The target is a proliferating cell nuclear antigen (PCNA) C-terminal domain-containing protein from a viral metagenome.

Target sequence: MKLIINDKIKKDAFISIFQLLKTSSSSIRLIFDKNYMYIQGMDKSHICLFDIKIFSSWFDNYELLENDISNISLCTQFFHNIISMTQDKHSLNIHYDNNPDAIFIDLICQQDGSDYNKYFRLPLTDYETESVLIPEVDYDAEFSISSKKFCELCSQLLIFGDVMNVKCNEDKIDLASTGVGGEMAVNIPIDDLSEFSISEGESINLSYSLNYIHKMCLTTKLSSEICLSISQELPLRIKYDLGSESYVTFFIAPRISDD

Starting nanobody, numbered sequentially along the chain: DVQLVESGGGLVQPGGSLRLSCAASGFTSSRYMMGWFRQAPGKEREFIGAIIWKSGFAFYAVSVKGRFTISRDNSKNTLYLQMNSLRPEDTAVYYCAAGSKLKFSSQKGFEYWGQGTLVTVSS

Backbone model:
Amino acid sequence: MKLIINDKIKKDAFISIFQLLKTSSSSIRLIFDKNYMYIQGMDKSHICLFDIKIFSSWFDNYELLENDISNISLCTQFFHNIISMTQDKHSLNIHYDNNPDAIFIDLICQQDGSDYNKYFRLPLTDYETESVLIPEVDYDAEFSISSKKFCELCSQLLIFGDVMNVKCNEDKIDLASTGVGGEMAVNIPIDDLSEFSISEGESINLSYSLNYIHKMCLTTKLSSEICLSISQELPLRIKYDLGSESYVTFFIAPRISDD
Amino acid sequence: DVQLVESGGGLVQPGGSLRLSCAASGFTSSRYMMGWFRQAPGKEREFIGAIIWKSGFAFYAVSVKGRFTISRDNSKNTLYLQMNSLRPEDTAVYYCAAGSKLKFSSQKGFEYWGQGTLVTVSS
Repeated sequence: MKLIINDKIKKDAFISIFQLLKTSSSSIRLIFDKNYMYIQGMDKSHICLFDIKIFSSWFDNYELLENDISNISLCTQFFHNIISMTQDKHSLNIHYDNNPDAIFIDLICQQDGSDYNKYFRLPLTDYETESVLIPEVDYDAEFSISSKKFCELCSQLLIFGDVMNVKCNEDKIDLASTGVGGEMAVNIPIDDLSEFSISEGESINLSYSLNYIHKMCLTTKLSSEICLSISQELPLRIKYDLGSESYVTFFIAPRISDD
Repeated sequence: DVQLVESGGGLVQPGGSLRLSCAASGFTSSRYMMGWFRQAPGKEREFIGAIIWKSGFAFYAVSVKGRFTISRDNSKNTLYLQMNSLRPEDTAVYYCAAGSKLKFSSQKGFEYWGQGTLVTVSS
């Protein structure tokens, strides 16, 4: 099995995936198909589910041989620590043998004197996790916004409270938080959105845990845009499009009680 | 009080099918979820799948992918588990559960439990 990432933007995005995952799960399971790398897991509380698919065309090289083991588990923190040592001039190479007890990470510099080549061995874990299938559903409202702007708004809203209220209709989206120390409201004109859809005549007024949303938007290096999908009594869907049909998706469990 | 009563368990041959039912009563709100778990002898209770009652949104453990289907009948207040292509490793006590908090694959979101119904898959 071999993976190569050379592009700076893609290296940053790849590292950012594991930056997010290390706070949610101490071990992760990587599943390699001939066409893609797949990751699914949950945070410790089982409120957030992450679902990640990276197609072979996204990598500079993706090689899975017929006799290669296609399913490995590893320590999330150590993997992130290693790949975070990648510099702009490094090729990020990840590989293992067809009967592995470890993966190998090679940071290879192509220019003399610019940095050193670095070679790592990370032992595999025998961690297993229960995976779930989330069906595709039509959401009542969806919108896409700059990931940088959204991260900034979530950070600001979190100062005032740990619940984000989302109101939207055909004309606007309003975000708000309220707490003991004050309150904040944001009006987002539809013209600031790259994508917006809402069911005809629908008016949304829903609340979500801002702590979970904020954690999922802490890195802006996954994609320049973030997509939110919202409906009553459905998991909140937060999606990053990585290009080449590749994506990083988070689902946040809804609150279904308390009238 | 909420009451959950499972039925439909029994002995079935490998490759066979079985449909479990869970009759629910005593709910005061339509804002709840129901789910199925199973426990094999000497093992911990395993998540099978859950459904948000009002929306009908359902999700499943990958271990039962394509073989098991959860459905509900709102008029009968009944949850179903359709089990197809049964294997000896599906032998377990099957539990119906209900709760007010969704957590992915966690029994901590379920406050009410049925007594269980035994399913045995053996030739």

All structures and effects on binding here are computed estimates, and none has been tested by experiment.

Step 1. After Ser100Arg, in CDR3, the binder is predicted to bind much as before. Ser100 only grazes the target's Ile256 and Ser257, and arginine makes similarly faint contact with Ile256 and Asp258. No salt bridge forms with the aspartate, so the added charge seems to go unused. The starting sequence remains the working design.

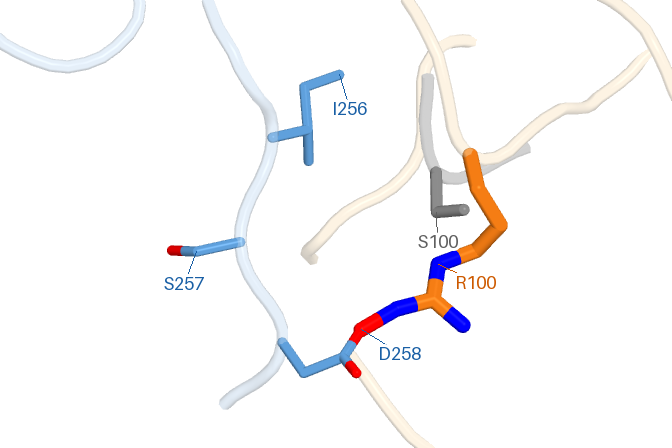
Ser100Arg, with the old side chain in gray, the new one in orange, and target residues Ile256, Ser257 and Asp258 in blue. The close-ups each come from a single predicted structure, whose polar contacts are dashed; some don't hold up in repeat predictions, and the text doesn't count them.

Step 2. The Phe104Trp mutant honestly looks like a large improvement in predicted binding. Phe104, in CDR3, sits in a mostly hydrophobic target pocket that includes Met42, Leu49, Ile134, Pro235 and Phe251. Tryptophan keeps these neighbors and adds a hydrogen bond to the backbone of target Ile47, although some contacts drop away, including the hydrogen bonds to target His46. The larger indole probably fills the pocket better, and its NH offers a donor that a phenyl ring lacks. Trp104 enters the working design.

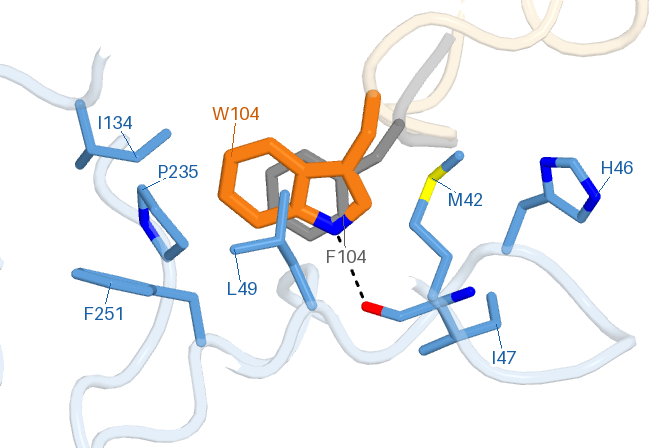
Phe104Trp among target residues Met42, His46, Ile47, Leu49, Ile134, Pro235 and Phe251.

Step 3. Relative to the working design, Phe59Tyr + Lys101Arg + Leu102Met makes the modeled interaction stronger. In CDR2, Tyr59 rests against target Val132 as phenylalanine does. In CDR3, Arg101 gives up the lysine's contact with target Ile256, while Met102 extends the leucine's contact with target Ala253 to Pro235 and Pro254. The binder's Trp104 also settles against target Ile47. Flexible methionine may follow this nonpolar surface better, but the step cannot apportion credit. All three mutations carry forward.

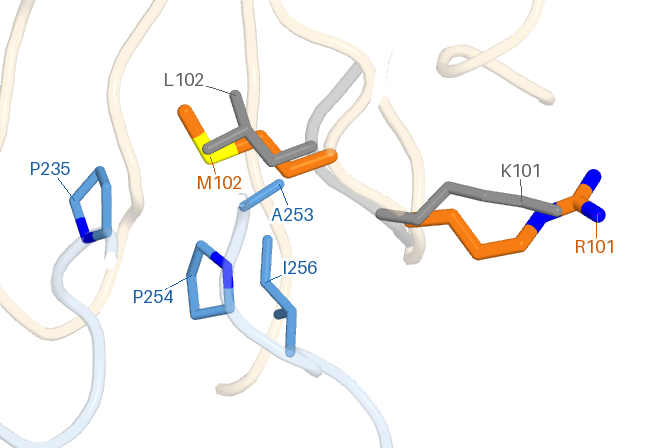
Leu102Met and Lys101Arg with target residues Pro235, Ala253, Pro254 and Ile256.

Step 4. For binding to the target, Trp53Ile + Lys54Arg + Ser106Asn is predicted to be beneficial. Position 53 in CDR2 has no lasting target contact with either side chain. Next door, Lys54 lies against target Glu233, and arginine adds a salt bridge to that contact. In CDR3, Asn106 keeps the serine's contact with target His46 and adds a hydrogen bond, while Trp104 gains packing and backbone hydrogen bonds with the same histidine. These polar contacts plausibly help, though no mutation is isolated. The set joins the working design.

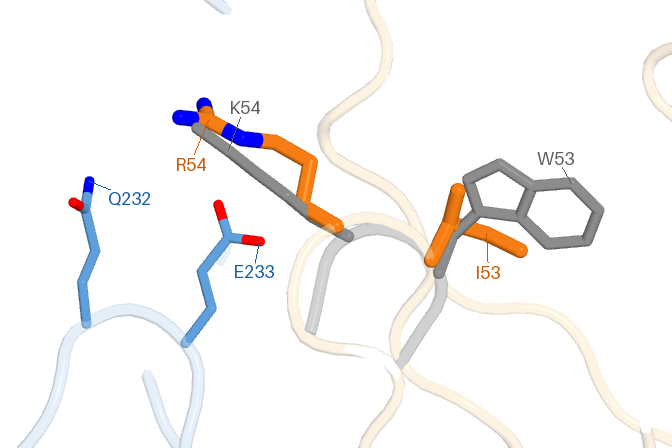
Lys54Arg and Trp53Ile with target residues Gln232 and Glu233.

Step 5. After Tyr59Phe + Ser100Gly + Lys103Val, the binder is expected to bind much more loosely. In the working design Tyr59 now reaches both Val132 and Ile134 of the target, whereas phenylalanine reaches only Val132. Gly100, like serine, merely skims the target near Ile256, and Val103 keeps the lysine's contact with target His46. These small changes hardly explain so large a loss, although glycine might make CDR3 floppier. The mutations are dropped.

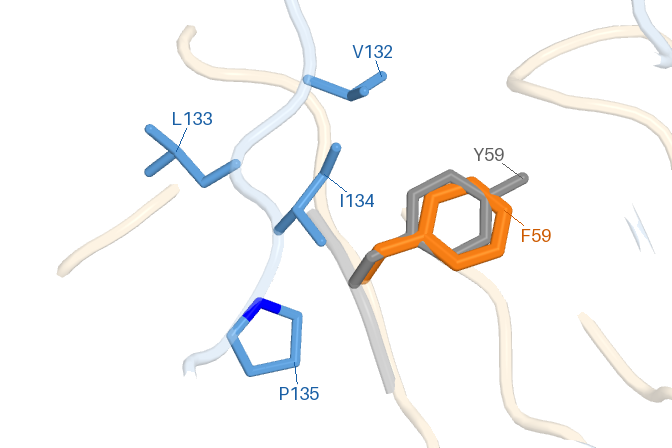
Tyr59Phe beside target residues Val132, Leu133, Ile134 and Pro135.

Step 6. The Tyr59Val mutant looks like a long step backward in the predictions. Tyrosine lies on the target's Val132 and Ile134, but valine only brushes Leu133 and Pro135, and is probably too short to cover this hydrophobic loop. Elsewhere, binder Arg54 loses its salt bridge to target Glu233, and binder Arg101 comes near the like-charged target Arg255. A new contact between Trp104 and target Ala253 evidently does not compensate. Tyr59 stays.

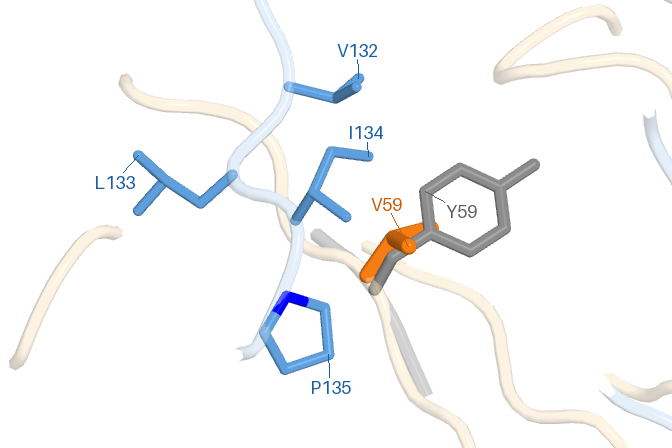
Tyr59Val beside target residues Val132, Leu133, Ile134 and Pro135.

Step 7. Compared with the working design, Arg31Lys + Met33His + Trp104Val makes the predicted interaction far weaker. Beforehand, the CDR1 residues Arg31 and Met33 respectively form a salt bridge with target Glu233 and lean on target Ile256, while Trp104 occupies the pocket. The mutant cannot be placed reliably on the target, so its contacts are unknown. Shrinking the indole to valine would leave much of the pocket empty, a plausible cause, but the CDR1 mutations may contribute. None is kept.

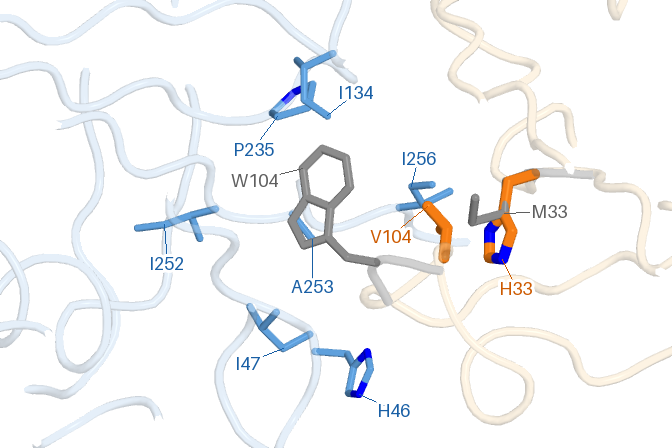
Trp104Val and Met33His laid onto the earlier design's pose, with target residues including His46, Ile47, Ile134, Pro235 and Ile256.

Step 8. For target binding, Tyr59Phe + Ser105Pro + Asn106Gly is computed to be very harmful. Phe59 again lacks the contact with target Ile134. Pro105 sits more firmly than serine against the target's Met42 and Val132 and makes a backbone hydrogen bond to His46, but Gly106 loses the asparagine's hydrogen bond and nearly all contact with that histidine. Binder Met102 and Lys103 pick up target Pro235 and Ile47, respectively. The losses at 59 and 106, or altered loop flexibility, may outweigh these gains. The working design is unchanged.

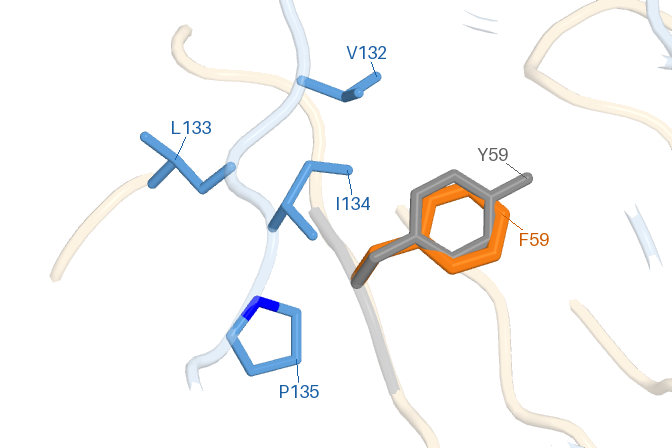
Tyr59Phe with the target stretch from Val132 to Pro135.

Step 9. After Ile52Lys, the binder is predicted to bind far more loosely. Ile52, in CDR2, nestles against the target's Glu233, Pro254 and Ile256, and the lysine mutant yields no trustworthy bound arrangement to compare. Despite the nearby glutamate, the spot is largely nonpolar, so the cost of burying a charge is a reasonable guess at the cause. Ile52 is retained.

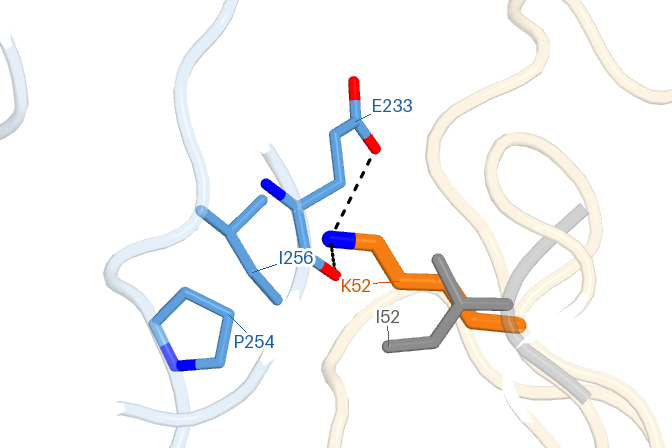
Ile52Lys with target residues Glu233, Pro254 and Ile256.

Step 10. The Arg54Gly + Met102Asp + Lys103Ile mutant honestly looks like a major setback for modeled binding. Gly54 loses the salt bridge and most of the contact with target Glu233. Asp102 keeps target Pro254 but loses Ala253, and puts a carboxylate beside nonpolar residues. Ile103 touches target His46 as lysine does. Binder Arg31 gains packing with Glu233, while Asn106 loses its hydrogen bond to His46. Positions 54 and 102 are the likelier culprits, though their effects cannot be separated. The set is discarded.

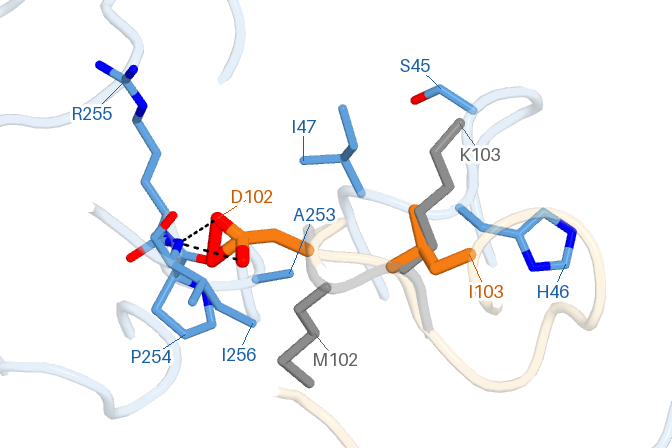
Met102Asp and Lys103Ile with target residues Ser45 to Ile47 and Ala253 to Ile256.

Step 11. Relative to the working design, Tyr59Phe alone makes the computed interaction weaker. The ring keeps target Val132 and loses Ile134. Farther off, target His46 loses its packing with binder Trp104 and its hydrogen bond with Asn106. The tyrosine hydroxyl shows no hydrogen bond to the target, so it may act indirectly, by positioning the ring or CDR3. This mutation could account for part of the larger losses in steps 5 and 8. The working design keeps tyrosine.

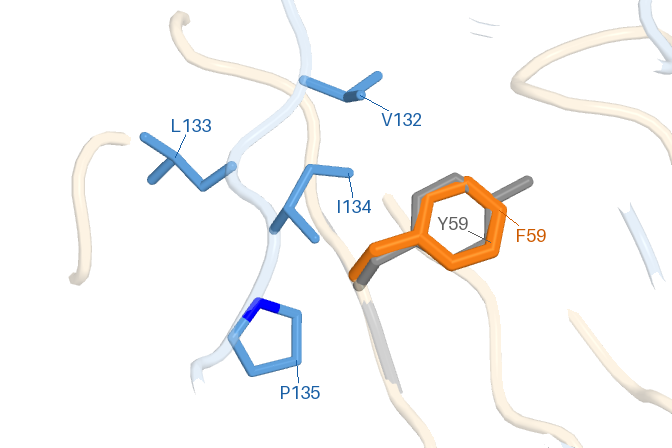
Tyr59Phe next to the target's Val132, Leu133, Ile134 and Pro135.

Step 12. For binding to the target, Trp104Tyr is predicted to be harmful. Tyrosine retains much of the pocket, including the target's Met42, Leu49 and Phe251, keeps the hydrogen bonds with His46 and the Phe251 backbone, and gains Ala253. However, it no longer lies against target His46, Ile134 or Pro235, and the hydrogen bond to the Ile47 backbone disappears. Together with step 2, this suggests that a single ring suits the pocket less well than an indole. Trp104 stays.

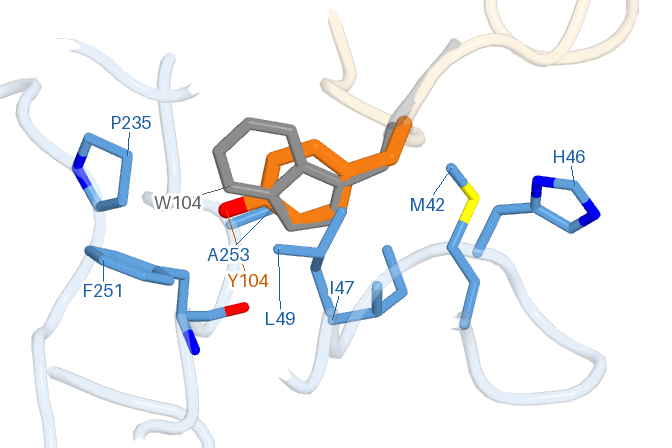
Trp104Tyr among target residues Met42, His46, Ile47, Leu49, Pro235, Phe251 and Ala253.

Step 13. After Arg31Ile + Ser100Arg + Asn106Ala, the binder is expected to bind about as before. Ile31 loses the salt bridge with target Glu233 and finds no stable partner, but binder Tyr32 now hydrogen-bonds to Glu233 and rests against it and target Pro254. Arg100, like serine, hardly reaches target Ile256. Ala106 still touches target His46, without the hydrogen bond. The lost contacts may be minor, or offset by Tyr32. The mutations are not adopted.

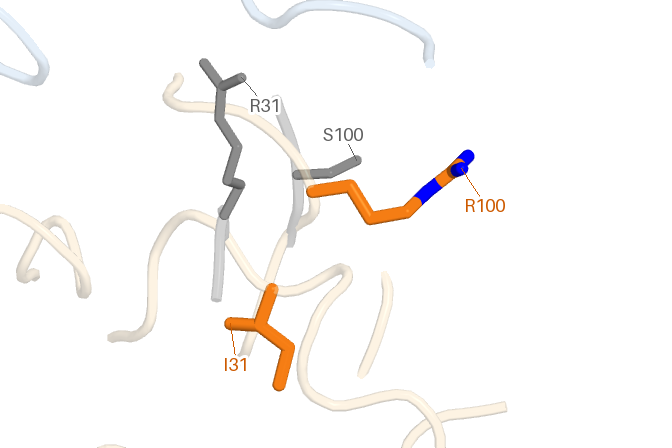
Arg31Ile and Ser100Arg, with the old binder laid onto the new pose and no target residue close enough to draw.

Step 14. The Arg31Phe mutant looks like a wash for predicted binding. The salt bridge to target Glu233 goes, and phenylalanine makes no consistent contact in its place. Binder Tyr32 again engages the target's Glu233 and Pro254, which supports the idea that it can stand in for the arginine. The working design keeps Arg31.

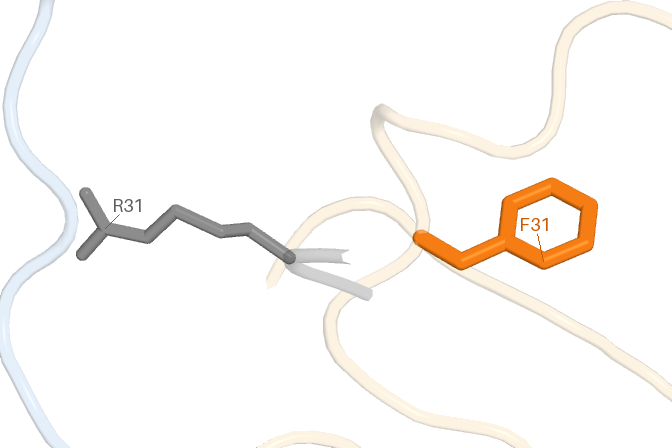
Arg31Phe, with the old binder laid onto the new pose and no target residue near enough to show.

The best design overall is the working design from step 4, carrying Trp53Ile + Lys54Arg + Phe59Tyr + Lys101Arg + Leu102Met + Phe104Trp + Ser106Asn. It is predicted to bind far better than the starting nanobody, and its interface is modeled with confidence.

Final sequence: DVQLVESGGGLVQPGGSLRLSCAASGFTSSRYMMGWFRQAPGKEREFIGAIIIRSGFAYYAVSVKGRFTISRDNSKNTLYLQMNSLRPEDTAVYYCAAGSRMKWSNQKGFEYWGQGTLVTVSS

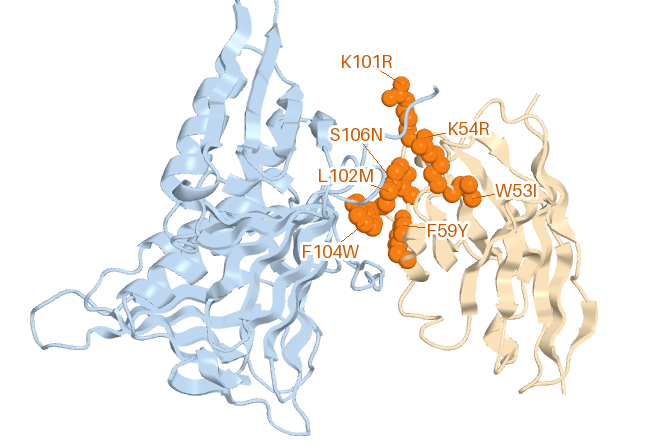
The whole final complex, with the target in pale blue, the binder in pale orange, and side chains that differ from the start as orange spheres.

The predictions favor, above all, tryptophan at binder position 104, where it fills the target's hydrophobic pocket around Met42, Leu49, Ile134, Pro235 and Phe251 and hydrogen-bonds to the surrounding backbone. They also favor tyrosine at 59, against target Val132 and Ile134, and isoleucine over lysine at 52. Single mutations support each of these preferences. Arginine at 54, paired with target Glu233, and methionine at 102, on target Ala253 and Pro254, appear suitable too, though the evidence comes only from combined mutations.

Binder position 31 tolerates losing its salt bridge, arginine at 100 adds nothing evident, and the hydrogen bond from 106 seems dispensable. The models argue against smaller side chains at 59 and 104, even similar aromatic ones, and against a positive charge at 52. With less certainty, they also disfavor aspartate at 102 and glycine in the binding loops at 54, 100 or 106.